Changing a minibinder against a bacterial site-specific integrase

Target sequence: MRWVRLTLNQAVRDRRILSSPAQGLRLPQLRRSDMRILDAAGVDALADALPERYGSLAIVAAYTGLRWGEPAGLRVADVDMLRRRLTVHTSLIEASGQPPKLGTPKSSASERTITLPQIVIETLASHLEQHPPADGIIWTTEQGAFLRRGSFGRIWRRAVAESVGAPCRIHDLRHTHAAWLIAAGEHPKAIQTRLGHSSIQVTIDRYGHLMDGLDNQTADRLDAIAQTARGPHVAQTPPAIGL

Starting binder sequence: MSRAEQIALTLRLLNELARALPDDTPDEEIFGAFFGMAEAVRRAFRLGLSPREAAERFRRRIQ

Backbone model:
């Protein structure tokens, strides 16, 4: 593992980018997360690298946080363009050895209605104008069939390689969406409802050791203030911060 | 530091956290980690850490 995994990985990646055959061999792509948080420009680049028929799926996924089966099964009837709402009621189900079909969520929290930003409304309107659905399914193959995880996954991975340069699954757009809202300070309950989770435990204590030393740093600053006003005080170096 | 700059720093740290988590981490656990990290960053700013100090501290602990 790497104390500077991200930083050291960047240096190793630069050497690996030099087309060494060891690039795939060295490694250990197992050490990298399959998850990637994109910014809006990265989402746009990914959408542009996808075949024109599918670029809108990436935009909608990033700005709604839908799980893979949800956009893949999304119907025109599920979208209220005038009220700017999307109802998640079905998802695409693929079982081994069976044709894909629409199914309903098993959890009541997964059924939800979400508000749609203007970019999603404009993207869907443009998509439906260019690709009117015969059977009411928003994203299909050119032949009108459901998208399949395997063949669409290949299309997706090629677009990712051409645009963002690091592994990014479709599900990573859902993580991207969550990260955007959380960083913006959206209320946890609103985020839980939008993502279709019944409960997300916010546990400051789980990451409390990321904060462990801040109190010691505060004490050090107070000692510095006191030394400016009164005279030297030899503060004990903070003990190692426990995890 | 502007609100936009704080959001941008938080997003960079959330991306680093996401990349450090095991590949099979469930969504529930990832989102909980995101909440915890974002709260820790906001607290660090309230305590007066510079953006650089906050980022360096959290990167050390992620690793």
């Amino acid at each position: 593992m790497r104390w500077v995994r991200l930083t050291l990985n960047q240096a190793v990646r630069d050497r690996r980018i030099l087309s060494s055959p060891a690039q795939g061999l060295r490694l250990p792509q197992l050490r990298r997360s399959d998850m990637r948080i994109l910014d809006a420009a990265g989402v746009d680049a990914l959408a542009d690298a996808l075949p024109e028929r599918y670029g809108s799926l990436a935009i909608v996924a990033a700005y709604t946080g839908l799980r893979w089966g949800e956009p893949a099964g999304l119907r025109v009837a599920d979208v209220d363009m005038l009220r700017r709402r999307l109802t998640v009621h079905t998802s695409l189900i693929e079982a081994s050895g069976q044709p894909p079909k629409l199914g309903t969520p098993k959890s009541s929290a997964s059924e939800r209605t979400i508000t749609l930003p203007q970019i999603v409304i404009e993207t869907l309107a443009s998509h439906l104008e260019q690709h009117p659905p015969a059977d009411g399914i928003i994203w299909t193959t050119e032949q009108g069939a459901f998208l399949r995880r395997g063949s669409f996954g290949r299309i997706w991975r090629r677009a990712v390689a051409e645009s963002v340069g690091a592994p990014c699954r479709i599900h990573d757009l859902r993580h991207t969406h969550a990260a955007w809202l959380i960083a913006a300070g959206e209320h946890p309950k609103a985020i839980q409802t939008r993502l279709g989770h019944s409960s997300i435990q916010v546990t400051i204590d789980r990451y409390g050791h990321l904060m462990d030393g801040l109190d010691n740093q505060t004490a050090d600053r107070l000692d510095a203030i006191a030394q400016t006003a009164r005279g030297p005080h030899v503060a004990q170096t903070p003990p190692a911060i426990g995890l | 530091m502007s609100r936009a700059e704080q959001i941008a720093l938080t997003l960079r740290l959330l991306n680093e956290l996401a990349r450090a988590l095991p590949d099979d981490t469930p969504d529930e656990e990832i989102f909980g980690a995101f909440f915890g990290m974002a709260e820790a960053v906001r607290r660090a700013f309230r305590l007066g850490l510079s953006p650089r100090e906050a980022a360096e501290r959290f990167r050390r602990r992620i690793q």

The site combined the target's loop around Arg32 to Asp39 with a largely helical surface from about His171 to Met211. The 63-residue, three-helix binder met it mainly through its first two helices and the loop between them. All structures and binding effects here were computed rather than measured, and they may be mistaken. Each mutant was compared with the working design, the best one found up to that point. Residues are the binder's unless marked as the target's.

The first mutant combined D23E, L47I and G48A, and the modelled interaction became much weaker. No reliable pose emerged. Asp23, in the loop, had hydrogen-bonded to the backbone of target Asp34, while Leu47 only grazed the target and Gly48 made no steady contact. The longer glutamate may have spoiled that bond, or the other changes may have strained the binder's fold.

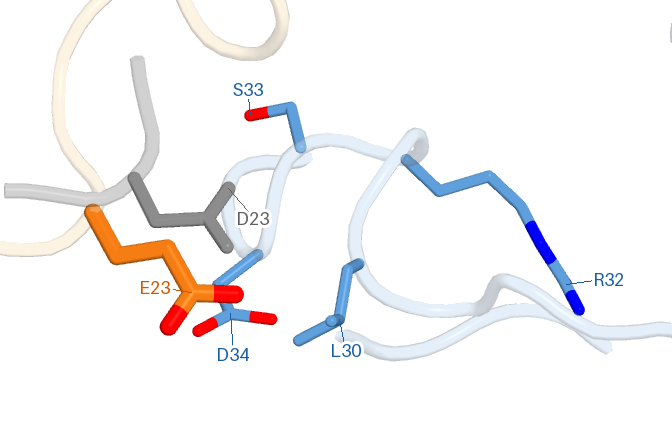
D23E is overlaid on the earlier pose near target Arg32, Ser33 and Asp34, with the old side chain gray, the new one orange and target residues blue. These views use one predicted model apiece and draw its polar contacts as dashes; some don't hold up in repeat predictions, and the text doesn't count them.

A33D, F34H and F35L together also weakened the modelled interaction greatly, leaving the binder's placement uncertain. In helix 2, Ala33 had rested on target Tyr207, Phe34 on target Ile37, Ala179 and Ile182, and Phe35 on a patch including target Ile182, Pro188 and Ile200. Adding charge and polarity while shrinking a side chain probably suited this greasy surface poorly, though no single change could be blamed.

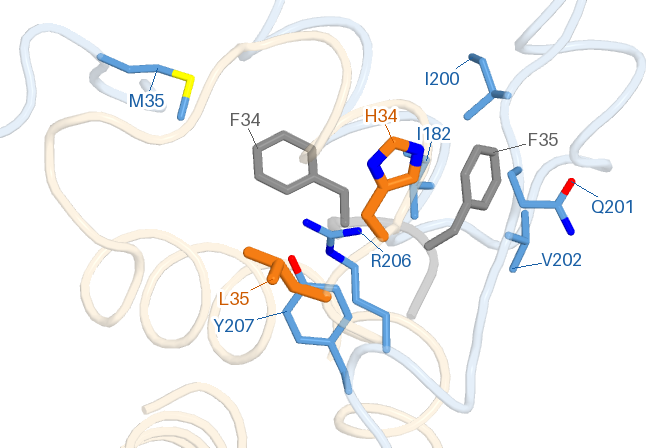
F34H and F35L are overlaid on the earlier pose near target Met35, Ile182, Ile200 and Tyr207.

With R19Q, the modelled interaction grew stronger. Arg19 in helix 1 had sat close to target Arg36, so the neutral glutamine, which touched the target loop only lightly, probably relieved repulsion between positive charges. The pose shifted, and new contacts included a hydrogen bond from the Leu21 backbone to target Ser33 and packing of Asp23 on that serine. This mutant became the working design.

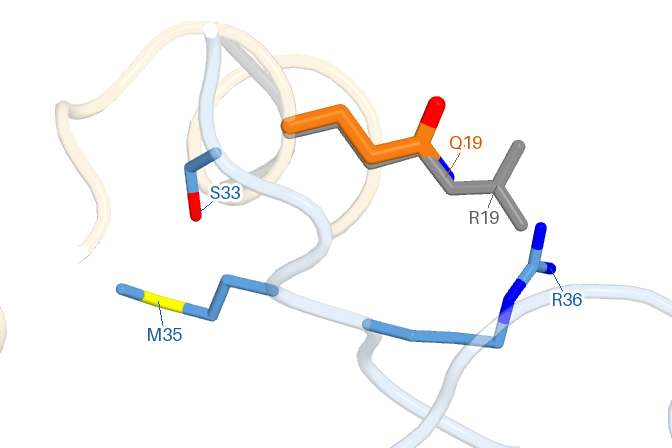
R19Q is shown by target Ser33, Met35 and Arg36, with the old binder overlaid on the new pose.

Pairing P22H with G36W left the modelled interaction about the same. His22, like the proline, hardly met the target. Where Gly36 had only brushed target Met211, the tryptophan packed on target Tyr207, Gly208 and Met211 and hydrogen-bonded to the backbone of target Ile204. However, the binder moved, and losses included the contact of Phe35 with target Ile191 and the backbone bond from Asp23 to target Arg169. Gains and losses may have cancelled, and neither change was kept.

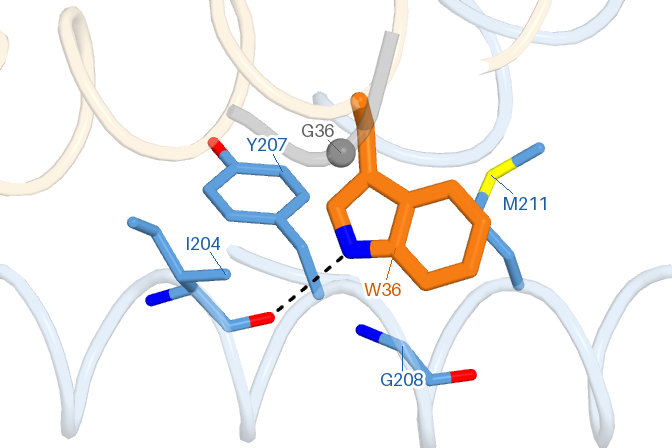
G36W is shown with target Ile204, Tyr207, Gly208 and Met211.

D27Y with E29W made the modelled interaction weaker. Asp27, early in helix 2, had hydrogen-bonded to target His171 and His175 and formed a salt bridge with target Arg174. Tyrosine offered only packing, on target Met35 and His175. Trp29 packed on target Tyr207 and bonded to it through the backbone, while Asp23 lost contacts as the pose shifted. Losing the aspartate's polar network was a likely cost, although it was not tested separately.

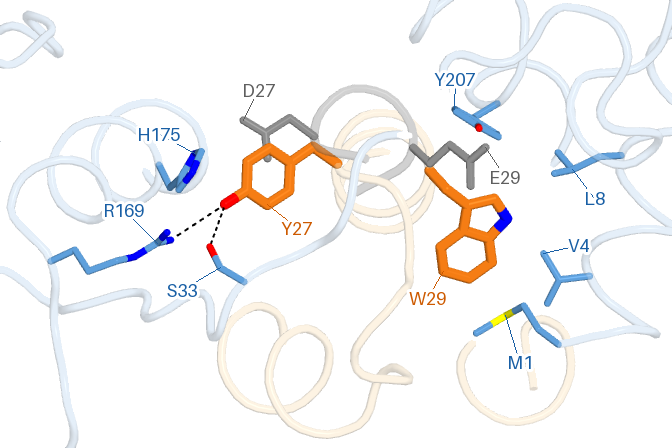
D27Y and E29W are shown with target Arg169, His175 and Tyr207, with the old binder overlaid on the new pose.

The single change I7E produced a far weaker modelled interaction, with no dependable pose. Ile7 in helix 1 had packed on target Ala183 and Ala184. Alanine side chains cannot pair with a charge, which may have mattered in this particular sequence.

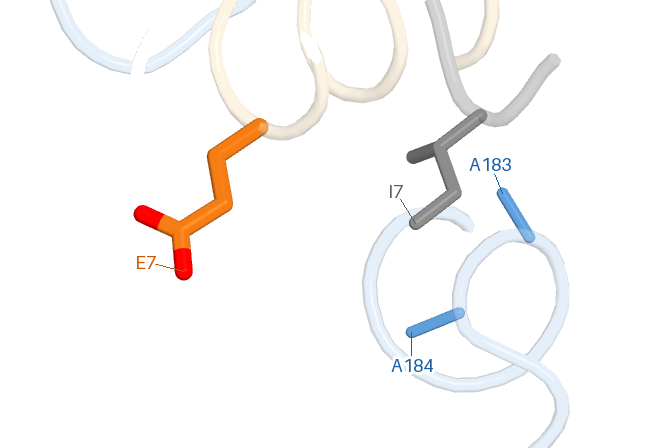
I7E is overlaid on the earlier pose beside target Ala183 and Ala184.

I7L, F31M and M37Q came next, and the modelled interaction weakened sharply. Leu7 kept target Ala183 but lost Ala184, and Arg3 lost its hydrogen bond to that residue's backbone. Met31 still met target His175, Ala178 and Leu195, but no longer reached target Ile200 as Phe31 had. Position 37 made no steady contact either way. The slimmer, flexible methionine may have filled the pocket less well, but its share of the loss was unknown.

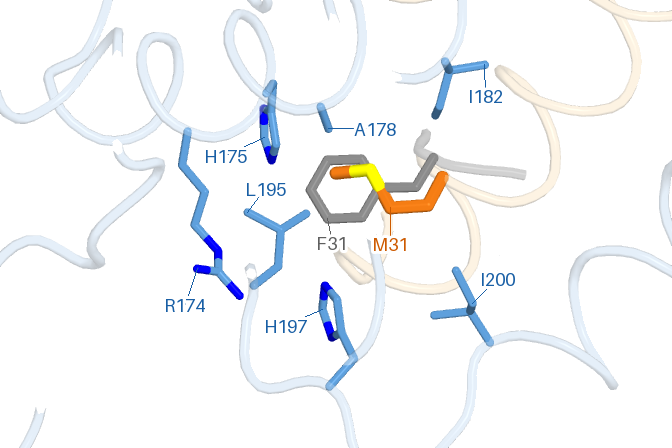
F31M is shown among target His175, Ala178, Leu195 and Ile200.

A mutant carrying I7E, N15G and F35Y had a much weaker modelled interaction and no settled pose. Asn15 had packed on target Ile37 and hydrogen-bonded to its backbone; glycine lacks that side chain and tends to destabilize helices. Tyrosine added a hydroxyl to the ring that had packed around target Ile182 and Pro188. Since I7E alone had already caused a large drop, this mutant said little about its companions.

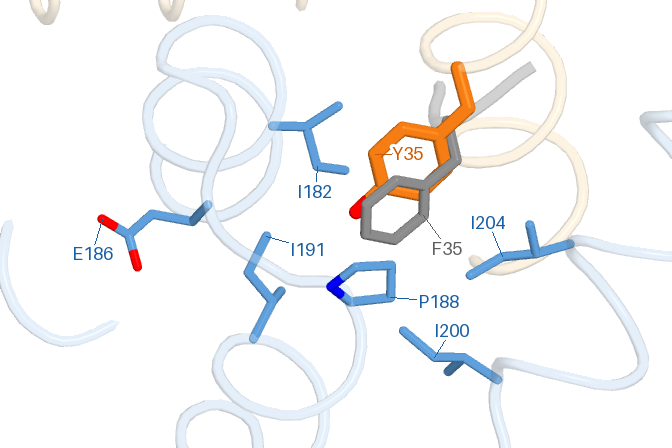
F35Y is overlaid on the earlier pose near target Ile182, Pro188, Ile191, Ile200 and Ile204.

L14R alone greatly weakened the modelled interaction, and the binder could not be placed reliably. Leu14 in helix 1 had packed against target Ala179. A long, charged arginine probably could not be accommodated at this nonpolar contact.

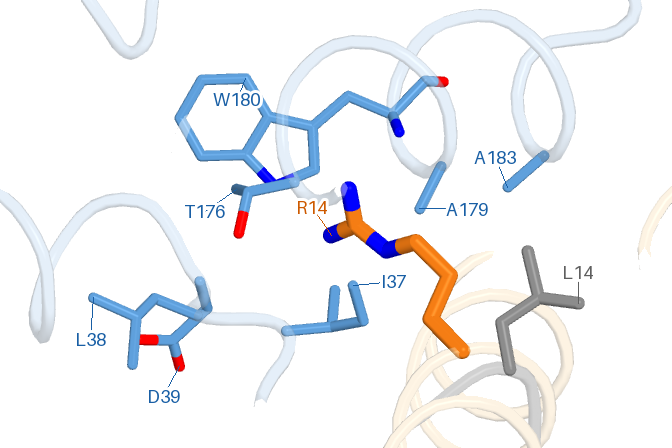
L14R is overlaid on the earlier pose near target Ile37, Ala179 and Trp180.

When I7E was paired with A40E, the modelled interaction became stronger. Glu7 packed on target Ala183 and Ala184 as isoleucine had, and Glu40 made no steady contact where alanine had grazed target Met211. In the shifted pose, Leu11 left target Ala183 and gained target Ile37 and Asp39. These contacts did not explain why adding A40E reversed the result of I7E alone, but the effect of position 7 evidently depended on context. Both changes entered the working design.

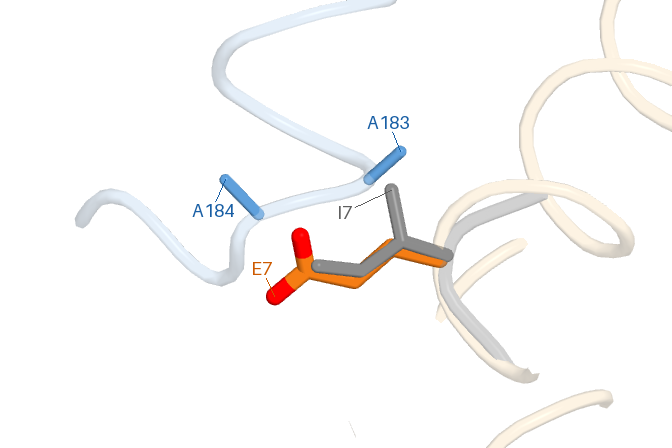
I7E is shown beside target Ala183 and Ala184, with the old binder overlaid on the new pose.

After I30V and R43E, the modelled interaction was essentially unchanged. The smaller Val30 packed on target Met35 and His175 just as isoleucine had, and position 43 had no steady partner with either charge. The pose moved, but the preserved packing may explain the tolerance. The working design stayed as it was.

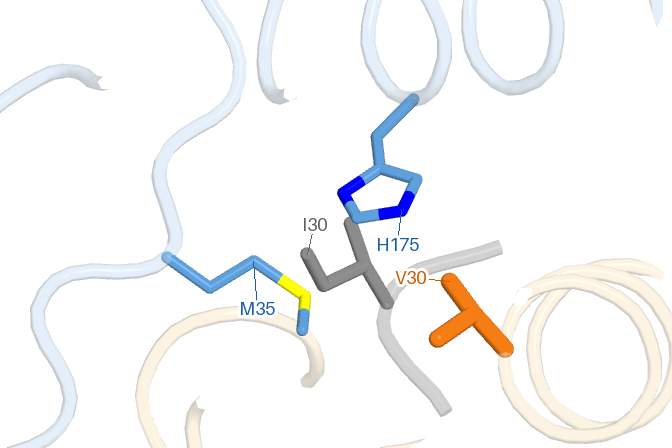
I30V is shown against target Met35 and His175.

F31R left the modelled interaction far weaker, without a trustworthy pose. Phe31 had sat among target His175, Ala178, Leu195, His197 and Ile200. Arginine would trade a flat nonpolar ring for a charge that is costly to bury, so this single change suggested that the pocket needed hydrophobic filling.

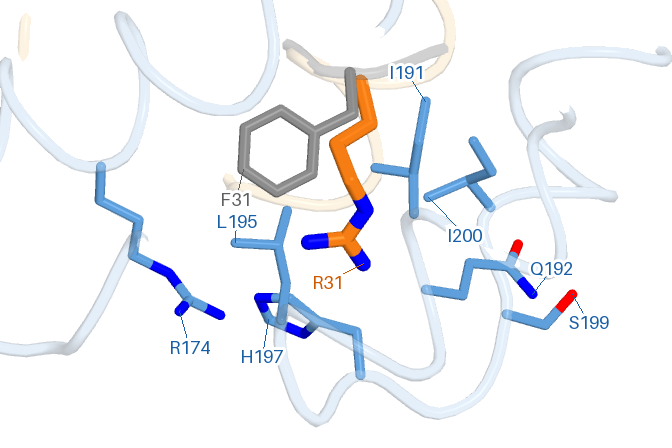
F31R is overlaid on the earlier pose near target Arg174, Leu195, His197 and Ile200.

A20D, F35Y and R60V together strengthened the modelled interaction. Tyr35 retained the phenylalanine's packing on target Ile182, Pro188 and Ile204. Ala20 had only skimmed target Arg31, and neither Asp20 nor position 60 made steady contact. As the pose adjusted, Gln19 gained a backbone-to-backbone hydrogen bond with target Ser33, Glu29 a salt bridge with target Arg206, and Glu40 packing on target Met211. The benefit may therefore have been indirect, and could not be assigned to one change. All three were carried forward.

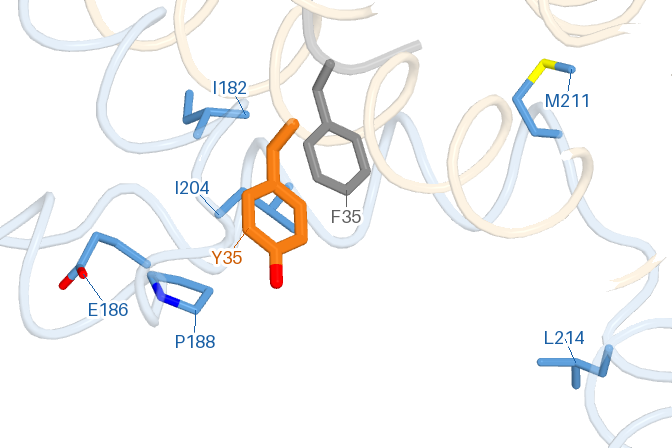
F35Y is shown with target Ile182, Glu186, Pro188 and Ile204.

Combining Q19V with R42I made the modelled interaction much weaker, and no convincing pose remained. Gln19 had packed on target Arg32 besides bonding to target Ser33, and Arg42 had hydrogen-bonded to the backbone of target Ile182. Isoleucine's side chain cannot make that bond. Both replacements also branch near the backbone, which may have disturbed their helices.

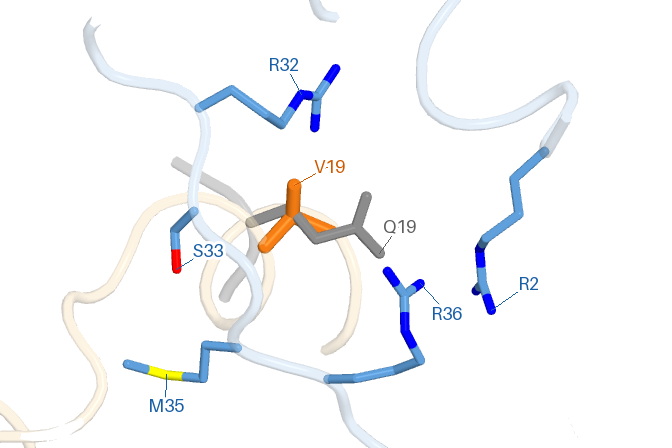
Q19V is overlaid on the earlier pose near target Arg32, Ser33, Met35 and Arg36.

With D23A, A38E and E40T, the modelled interaction weakened greatly. Asp23 had hydrogen-bonded to target Ser33, Asp34 and Arg169, whereas alanine made only glancing contacts. Glu38 pressed on target Ile182, which Ala38 had hardly touched, and Thr40 kept the packing on target Met211. The pose shifted, Arg42 lost its hydrogen bond, and Leu11 returned to target Ala183 from Ile37 and Asp39. Both the lost loop bonds and the charge against a nonpolar residue were plausible costs.

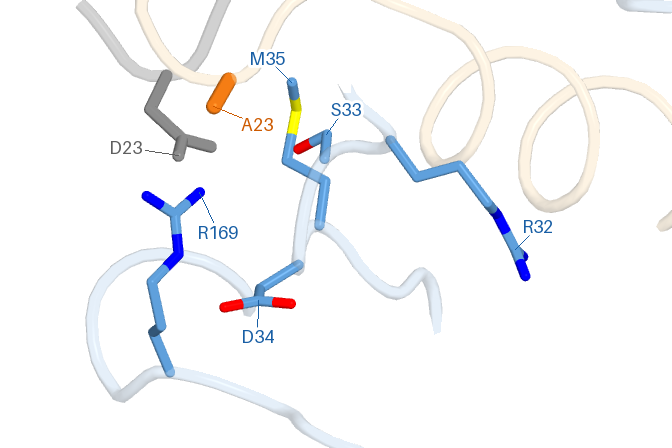
D23A is shown with target Arg32, Ser33, Asp34 and Arg169.

The best design overall carried I7E, R19Q, A20D, F35Y, A40E and R60V, and its modelled interaction was far stronger than that of the starting binder.

Final binder sequence: MSRAEQEALTLRLLNELAQDLPDDTPDEEIFGAFYGMAEEVRRAFRLGLSPREAAERFRVRIQ

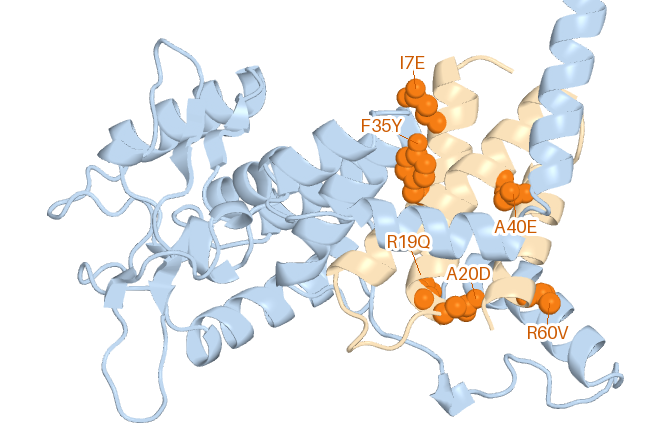
The whole final complex has the target in pale blue, the binder in pale orange and the side chains that differ from the start as orange spheres.

For this target, the predictions favored a hydrophobic core of Leu11, Leu14, Ile30, Phe31, Phe34 and Tyr35, covering the target surface from Met35 and Ile37 across His175 to Ile182 and on to Ile204. The clearest warnings were against arginine at positions 14 and 31. The better designs kept an aromatic ring at 31, 34 and 35, while valine appeared acceptable at 30.

Around that core, the predictions favored neutral glutamine over arginine at 19, near target Arg36. They also favored keeping Asp27 against target His171, Arg174 and His175, and the hydrogen bonds of Asn15, Asp23 and Arg42, although these residues were only ever changed alongside others. Glutamate at 7 was favored only in designs that also had Glu40, and added bulk at 36, tried with P22H, brought more local contact without a predicted gain.